# Fitting a minibinder to a mixed polar and hydrophobic surface

How does a small protein cover exposed hydrophobic side chains while also satisfying the charges and backbone groups beside them? Burying the former is generally favorable, but the latter need new partners when they give up water. That is the problem at this site on an archaeal pyridoxamine 5'-phosphate oxidase N-terminal domain-containing protein.

The target sequence: MKIVHASPGFGSKLTEEQAIDFLSNSKLNLLLGTIDDKGEPNVHPVWYLYDNGKLYVETSKTAKKAANIKIRNSIYFCIDDEKMPYKGVRGKGIAKISDDVNANIPIAEKIMIKYTGNLENEVAKFLMDGVKKGLSVILEITPKYLATWDHSTGFTEP

The starting binder, 77 residues long: MEDLSEEEIARRIRAASPENRERIASLLAAFRSATPSQRAYLFSEADSADPDDPYGAVLIVAGGAVLSGLYGLLERV

Predicted starting complex, target first:
């Protein structure tokens, strides 16, 4: 995975290990950028899973973000930890839509466990019902690169 | 997400199939138990929903009911 410094001159980039750790453990929203049918940007806050170099998102199969991706599969992503010390990951990617219910279920389960703690709560049950009935899809995002920042190292020379 | 009146929300719940009434009830239970962060996610899904899709319609009606404080409406229709 190509990792670049998002903010040269301040802080540092994340190492590959640090970037994997951040993406794997963060429970922040991913801000997903899509392009609509007018060619204009849309931004959607979503839950995500990072696994084997890819980002996975669950959403209704008819949601605006899914409709946009069917037209243009180029996306942007950003995960921004606003707590000090500031760090994050952003970049461009290509999205694929999976409507394969059997493949989608284990991915969606991991997302629900990550953001809600278990599969037995009412939030997870509602969302998993949609996945199991084929009403939701998984967006599989392949990052082209990771632009990273870590402000914990503080000031650096410009 | 549309600014639906209580009257319009009630009408849509009464007109819904038994299956969609159950989905609305499940989503209201989800909203009721959600943390603030989880509620924000559920609203984001409702906001992006397609009203012409039966699942999208469920998201919109339940989201509207929550915004209007109408958690008990389902029991009354």
């Amino acid at each position: 995975m190509k990792i670049v410094h998002a903010s040269p001159g301040f802080g540092s980039k994340l190492t590959e290990e640090q970037a994997i750790d951040f993406l794997s453990n963060s429970k922040l929203n991913l801000l997903l950028g899509t392009i609509d049918d007018k060619g204009e940007p849309n931004v959607h806050p979503v839950w995500y899973l990072y696994d084997n170099g890819k980002l996975y998102v669950e959403t209704s199969k008819t949601a605006k973000k899914a409709a946009n991706i069917k037209i243009r599969n180029s996306i942007y992503f950003c995960i921004d930890d606003e707590k000090m010390p500031y760090k994050g990951v952003r970049g461009k990617g290509i999205a694929k839509i999976s409507d394969d219910v059997n493949a989608n279920i284990p991915i969606a389960e991991k997302i629900m466990i990550k953001y809600t703690g278990n599969l037995e709560n009412e939030v997870a049950k509602f969302l998993m019902d949609g996945v199991k009935k084929g009403l939701s899809v998984i967006l599989e995002i392949t990052p082209k690169y990771l632009a990273t920042w870590d402000h914990s190292t503080g000031f650096t020379e410009p | 997400m549309e600014d639906l009146s209580e009257e319009e929300i009630a009408r849509r719940i009464r007109a819904a199939s038994p299956e969609n009434r159950e989905r609305i009830a499940s989503l209201l239970a989800a909203f009721r138990s959600a943390t603030p962060s989880q509620r924000a996610y559920l609203f984001s899904e409702a906001d992006s929903a397609d009203p012409d899709d039966p699942y999208g319609a469920v998201l919109i009606v339940a989201g509207g009911a929550v915004l209007s404080g109408l958690y008990g409406l389902l029991e009354r229709v």

Every structure and every shift in binding here is computed, and none is confirmed by experiment. Each step is compared with the reference, the best design up to that point.

## Helix 2 and the neighboring helices

After L27->R, how well does this binder bind? Far less well, the prediction says. Binder L27 rests against the target's F126, and arginine keeps that contact, but presumably carries charge into a spot better suited to hydrocarbon. Farther off, binder E45 loses its salt bridge to target K65.

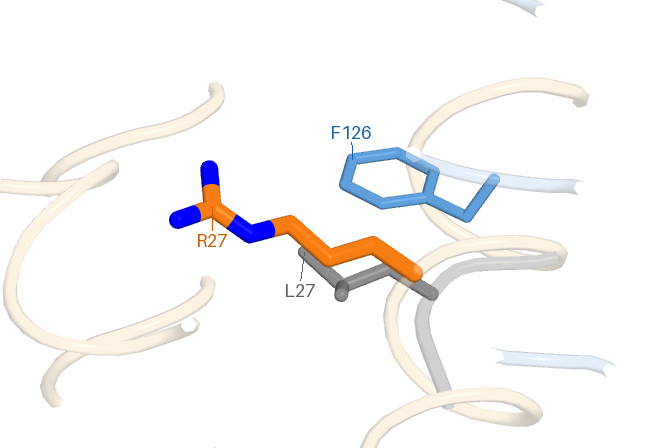
L27->R beside target F126, with the old side chain gray, the new one orange and the target blue. Here and below, any dashes link polar atoms that lie close in one sampled model; the description keeps to bonds found in a majority of the models.

What is the expected affinity change for S44->M + S48->E + Y55->S? A decrease. Methionine trades a hydrogen bond to the backbone of target P45 for packing, while glutamate reaches target H44 and K65. Serine gives up the tyrosine's contacts with target S60, F126 and L135, a plausible cost that this step cannot isolate.

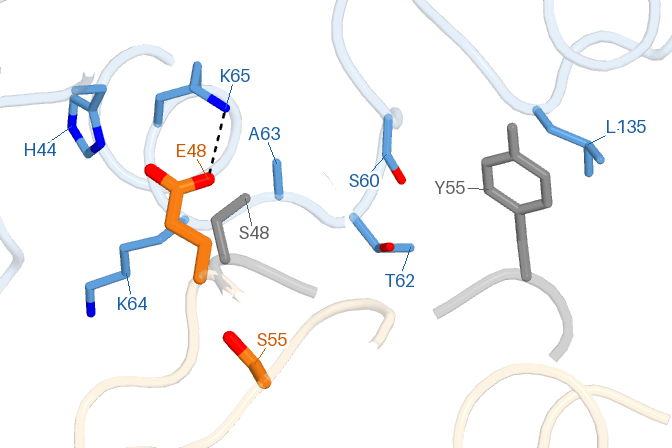
S48->E + Y55->S near target H44, S60, K64, K65 and L135.

Is binding enhanced by R23->Y + L42->F? No, it is predicted to be greatly diminished. In the reference, binder R23 lies near the like charge of target K133, and binder L42 touches target L127. The variant has no reliable placement, so contacts cannot say which ring is unwelcome.

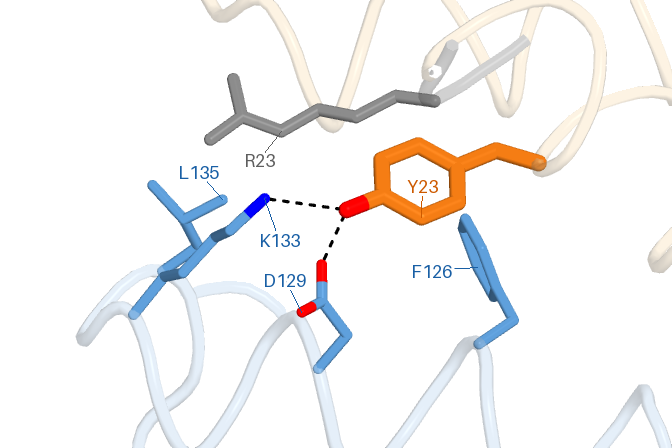
R23->Y with target F126, D129, K133 and L135.

## Helix 3 beside the target's W47

If Y41->R + S48->D were the only difference from the reference, would binding remain the same? No, it is expected to increase, and both substitutions carry forward. Arginine keeps the tyrosine's packing against target W47 and L127, and replaces hydrogen bonding to target E58 with a salt bridge. Aspartate only grazes target K64 in this model, losing the serine's hydrogen bonds. Binder R23 also pairs with target D129. Neither substitution can claim the gain alone.

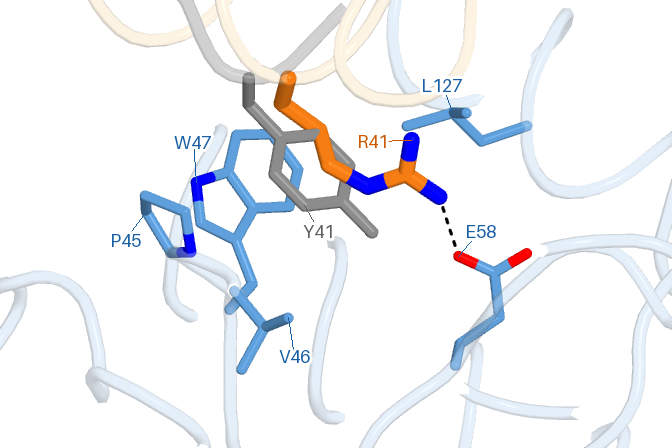
Y41->R among target P45, V46, W47, E58 and L127.

How well does the design bind after R41->H? Better, by prediction, so histidine joins the reference. It stays against target W47 but lets go of target L127 and E58, so that salt bridge is evidently dispensable. Along helix 3, binder Q38, S44 and E45 gain contacts with target T116, P45 and T59, respectively. Perhaps the compact ring lets the helix seat more comfortably.

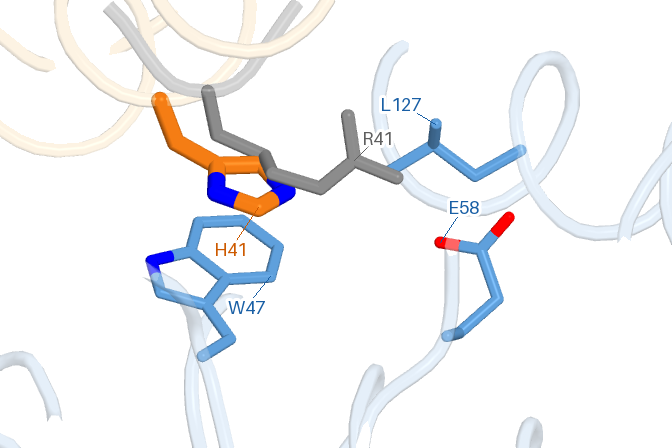
R41->H with target W47, E58 and L127.

## Around the target's F126 and across the interface

What should happen to affinity with R23->V + L27->F? The computed answer is a decrease. Valine gives up the arginine's salt bridge to target D129 and its contact with target L135, merely brushing target F126. Phenylalanine meets that same ring, as leucine does, apparently without making up the difference.

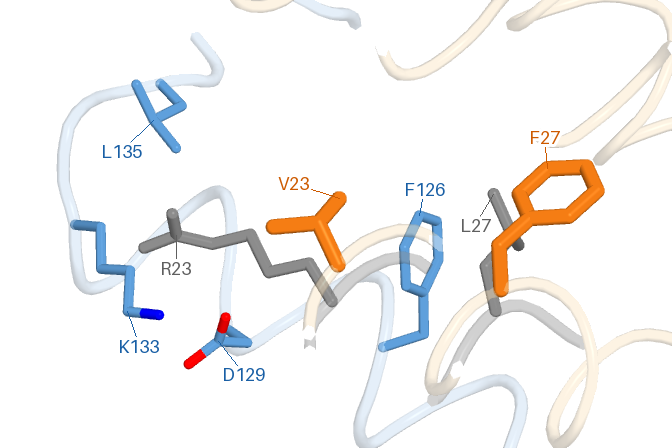
R23->V + L27->F facing target F126, D129, K133 and L135.

Does S33->K + Y55->V + L59->F strengthen binding? No, predicted binding falls sharply. Lysine gains packing against target E122, but on helix 4 valine loses the tyrosine's hold on target S60, F126, G130 and L135. Phenylalanine also makes less contact with target F126 than leucine does. Shrinking binder Y55 again accompanies a loss, suggesting that its reach matters.

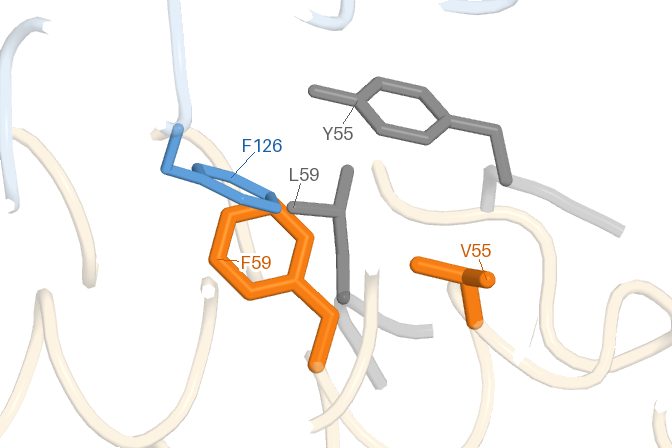
Y55->V + L59->F beside target F126, with the old binder laid onto the new pose.

Would binding hold steady with R23->Y + H41->V + D53->L? No, it is expected to drop steeply. The replaced side chains supply a salt bridge to target D129, packing against target W47 and, from a binder loop, a hydrogen bond to target T62. The modelled complex is too uncertain to show what their replacements do.

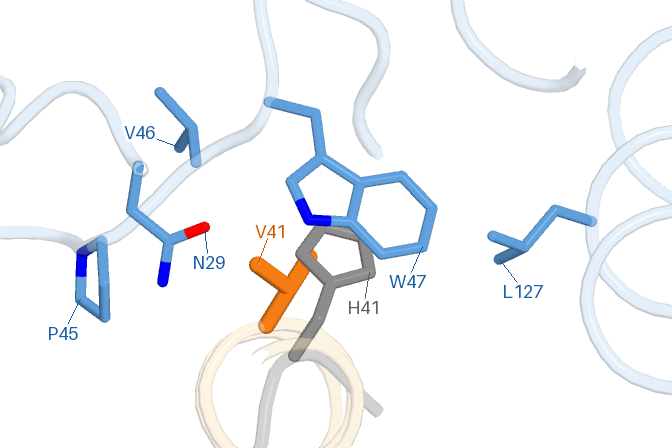
H41->V near target P45, V46, W47 and L127.

With E19->W + A30->S + Q38->M, how does the binder fare? Probably far worse, according to the model. Tryptophan reaches target L135, and serine adds a hydrogen bond to the backbone of target E122. Methionine still lies against target W47 and T116, but cannot reproduce the glutamine's hydrogen bond to the backbone of target Y115. That loss may matter; the added contacts, at least, are no guarantee of improvement.

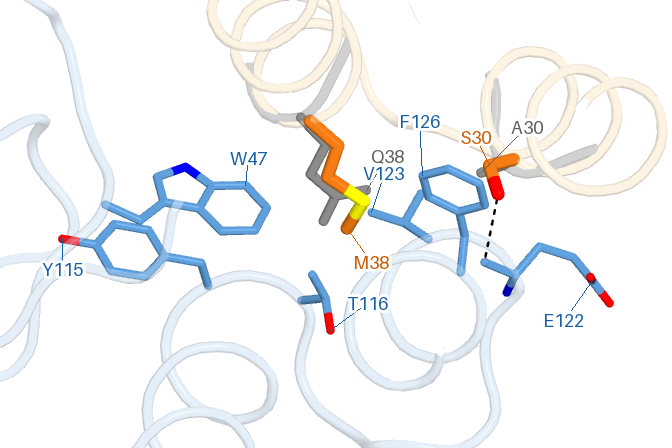
A30->S + Q38->M with target W47, Y115, T116, E122 and V123.

What affinity change do we expect from R23->M + A30->W + A34->F? A large predicted decrease, with no trustworthy bound arrangement. In the reference, binder A30 sits against target E122 and V123, and binder A34 skims the latter. Large rings may not fit there, and methionine cannot keep the salt bridge to target D129.

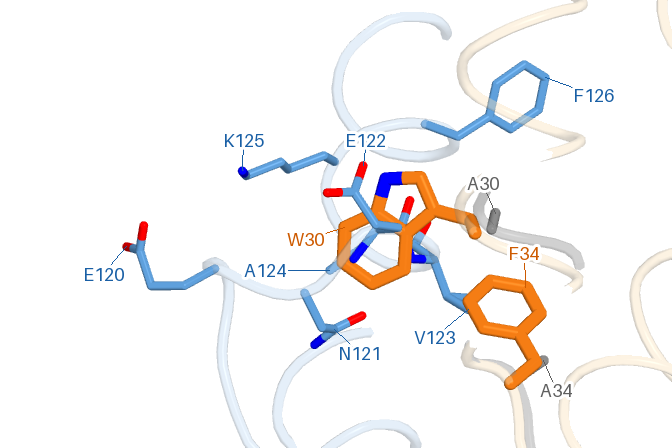
A30->W + A34->F near target E122, V123 and F126, with the variant laid onto the earlier design's pose.

## The interface and its outskirts

Is binding improved by F43->Y? No, it is predicted to be essentially unaltered, and the reference stays. Neither ring makes lasting contact with the target from this helix 3 position, so the added hydroxyl has no evident partner there.

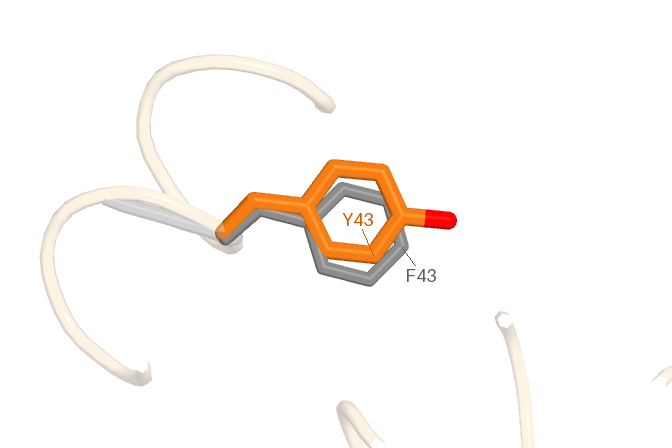
F43->Y, with no target residue close enough to draw.

If only A34->E + Q38->M + Y55->F changed, would binding stay the same? No, a large decrease is predicted, and the binder's placement becomes uncertain. The step puts charge near target V123, removes the amide that bonds to target Y115, and strips the hydroxyl from the ring beside target S60. Their separate costs are unknown.

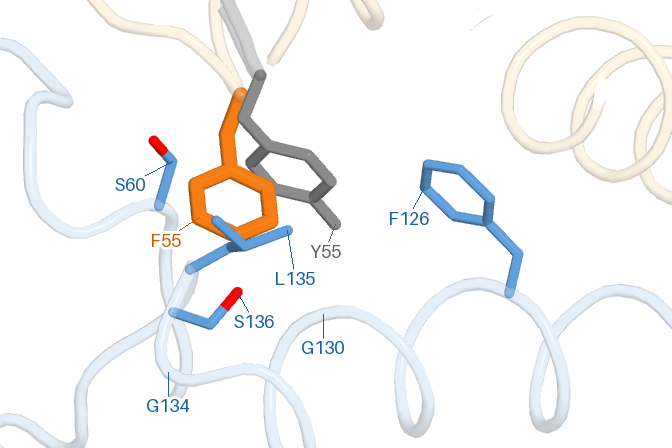
Y55->F near target S60, F126, G130 and L135, with the variant laid onto the earlier design's pose.

How well does the binder hold on after D3->E? About as well as before, by prediction, so it is not kept. The charge is unchanged, and neither version of this loop residue steadily engages the target.

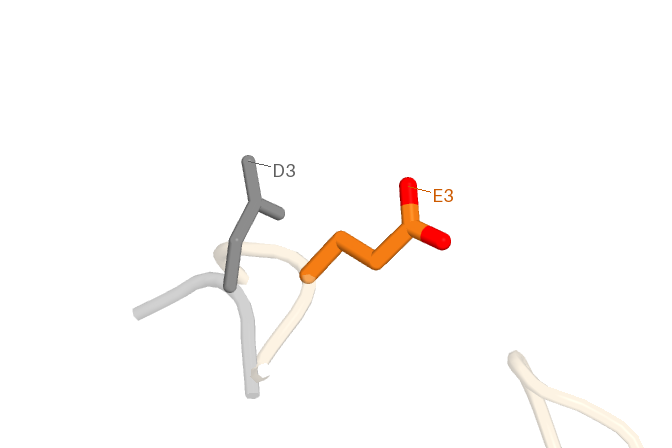
D3->E, with no target residue within drawing distance.

## The charged patches

Which way is affinity expected to move with S26->R? Neither way to speak of, and serine stays. Serine only brushes target F126, whereas arginine forms a salt bridge with target D129. That aspartate already pairs with binder R23 in the reference, so another partner may barely repay the cost of shedding water.

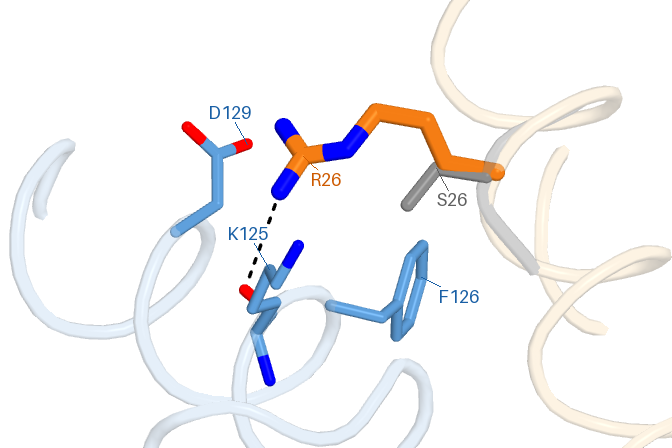
S26->R beside target K125, F126 and D129.

Is binding enhanced by E19->R + R23->F + E45->R? No, the model finds it much diminished. Binder R19 finds no steady partner, and binder F23 touches target F126 but forfeits the bridge to target D129. At binder position 45, reversing the charge exchanges target T59 and K65 for target E58 and L127. Binder S44 and D48 also lose hydrogen bonds, suggesting a disturbed polar network along helix 3.

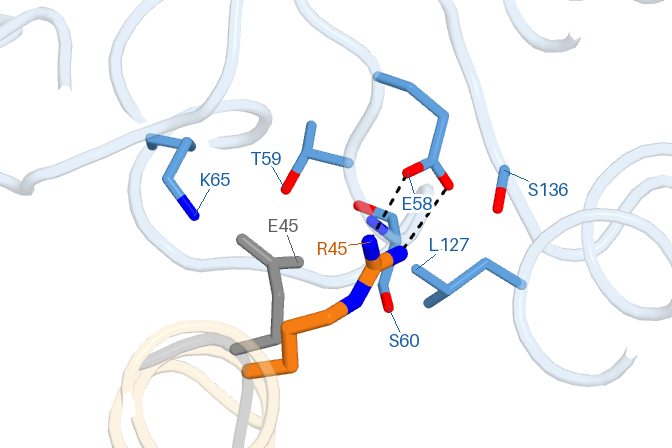
E45->R among target E58, T59, S60, K65 and L127.

## Helices 3 and 4 away from the target

Would binding be unchanged by F43->Y + A57->N + G64->N? No, it is predicted to increase, and this becomes the reference. None of these positions steadily touches the target before or after, so contacts do not explain the gain. Since F43->Y alone changes little, the helix 4 asparagines or the combination may act through the binder's own shape.

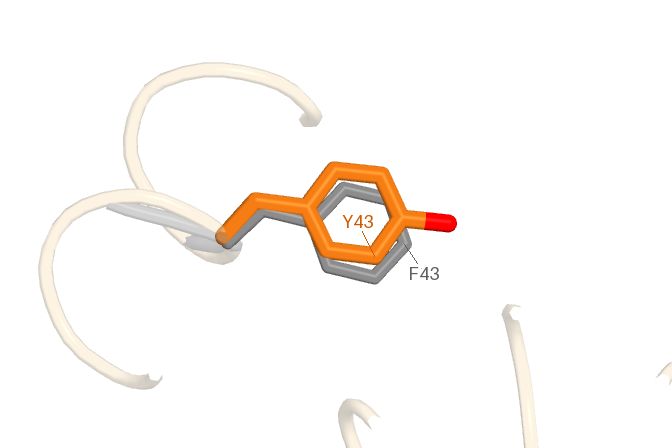
F43->Y, without any target residue near enough to show.

## What this target wants

The best design carries Y41->H + F43->Y + S48->D + A57->N + G64->N. It is predicted to bind far better than the start, and its interface is modelled with confidence.

Its sequence: MEDLSEEEIARRIRAASPENRERIASLLAAFRSATPSQRAHLYSEADDADPDDPYGNVLIVAGNAVLSGLYGLLERV

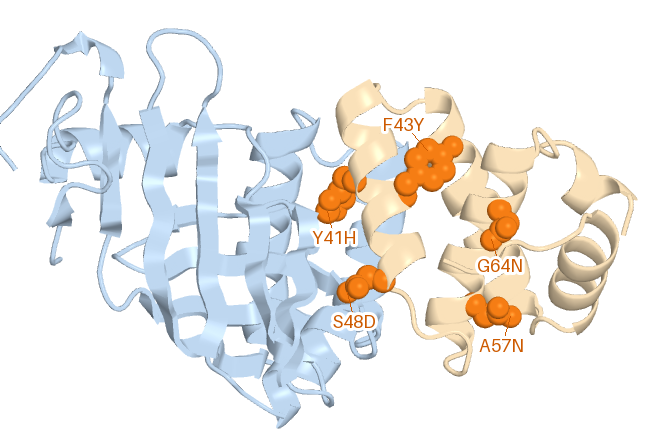
The whole final complex, with the target pale blue, the binder pale orange and side chains that differ from the start as orange spheres.

Along binder helix 3, the predictions favor a compact histidine at 41 against target W47, an amide at 38 for the backbone of target Y115, and a small hydroxyl at 44 for that of target P45. They favor acids at 45 and 48, both paired with target K65 in the final model, where binder D48 also bonds to target H44 and the backbone of target K64 and K65. In the following loop, binder D53 bonds to target T62.

On the hydrophobic side, they favor binder leucines at 27 and 59 and tyrosine at 55 around target F126, leucine at 42 against target V123 and L127, and a small alanine at 30. Binder R23 borders this patch, pairing with target D129.

The predictions disfavor arginine at binder position 27. Less certainly, because these substitutions come in groups, they also disfavor shrinking binder Y55, enlarging A30, replacing R23 or Q38, and reversing the charge of E45. Overall, they favor preserving the packing and backbone hydrogen bonds over simply adding salt bridges.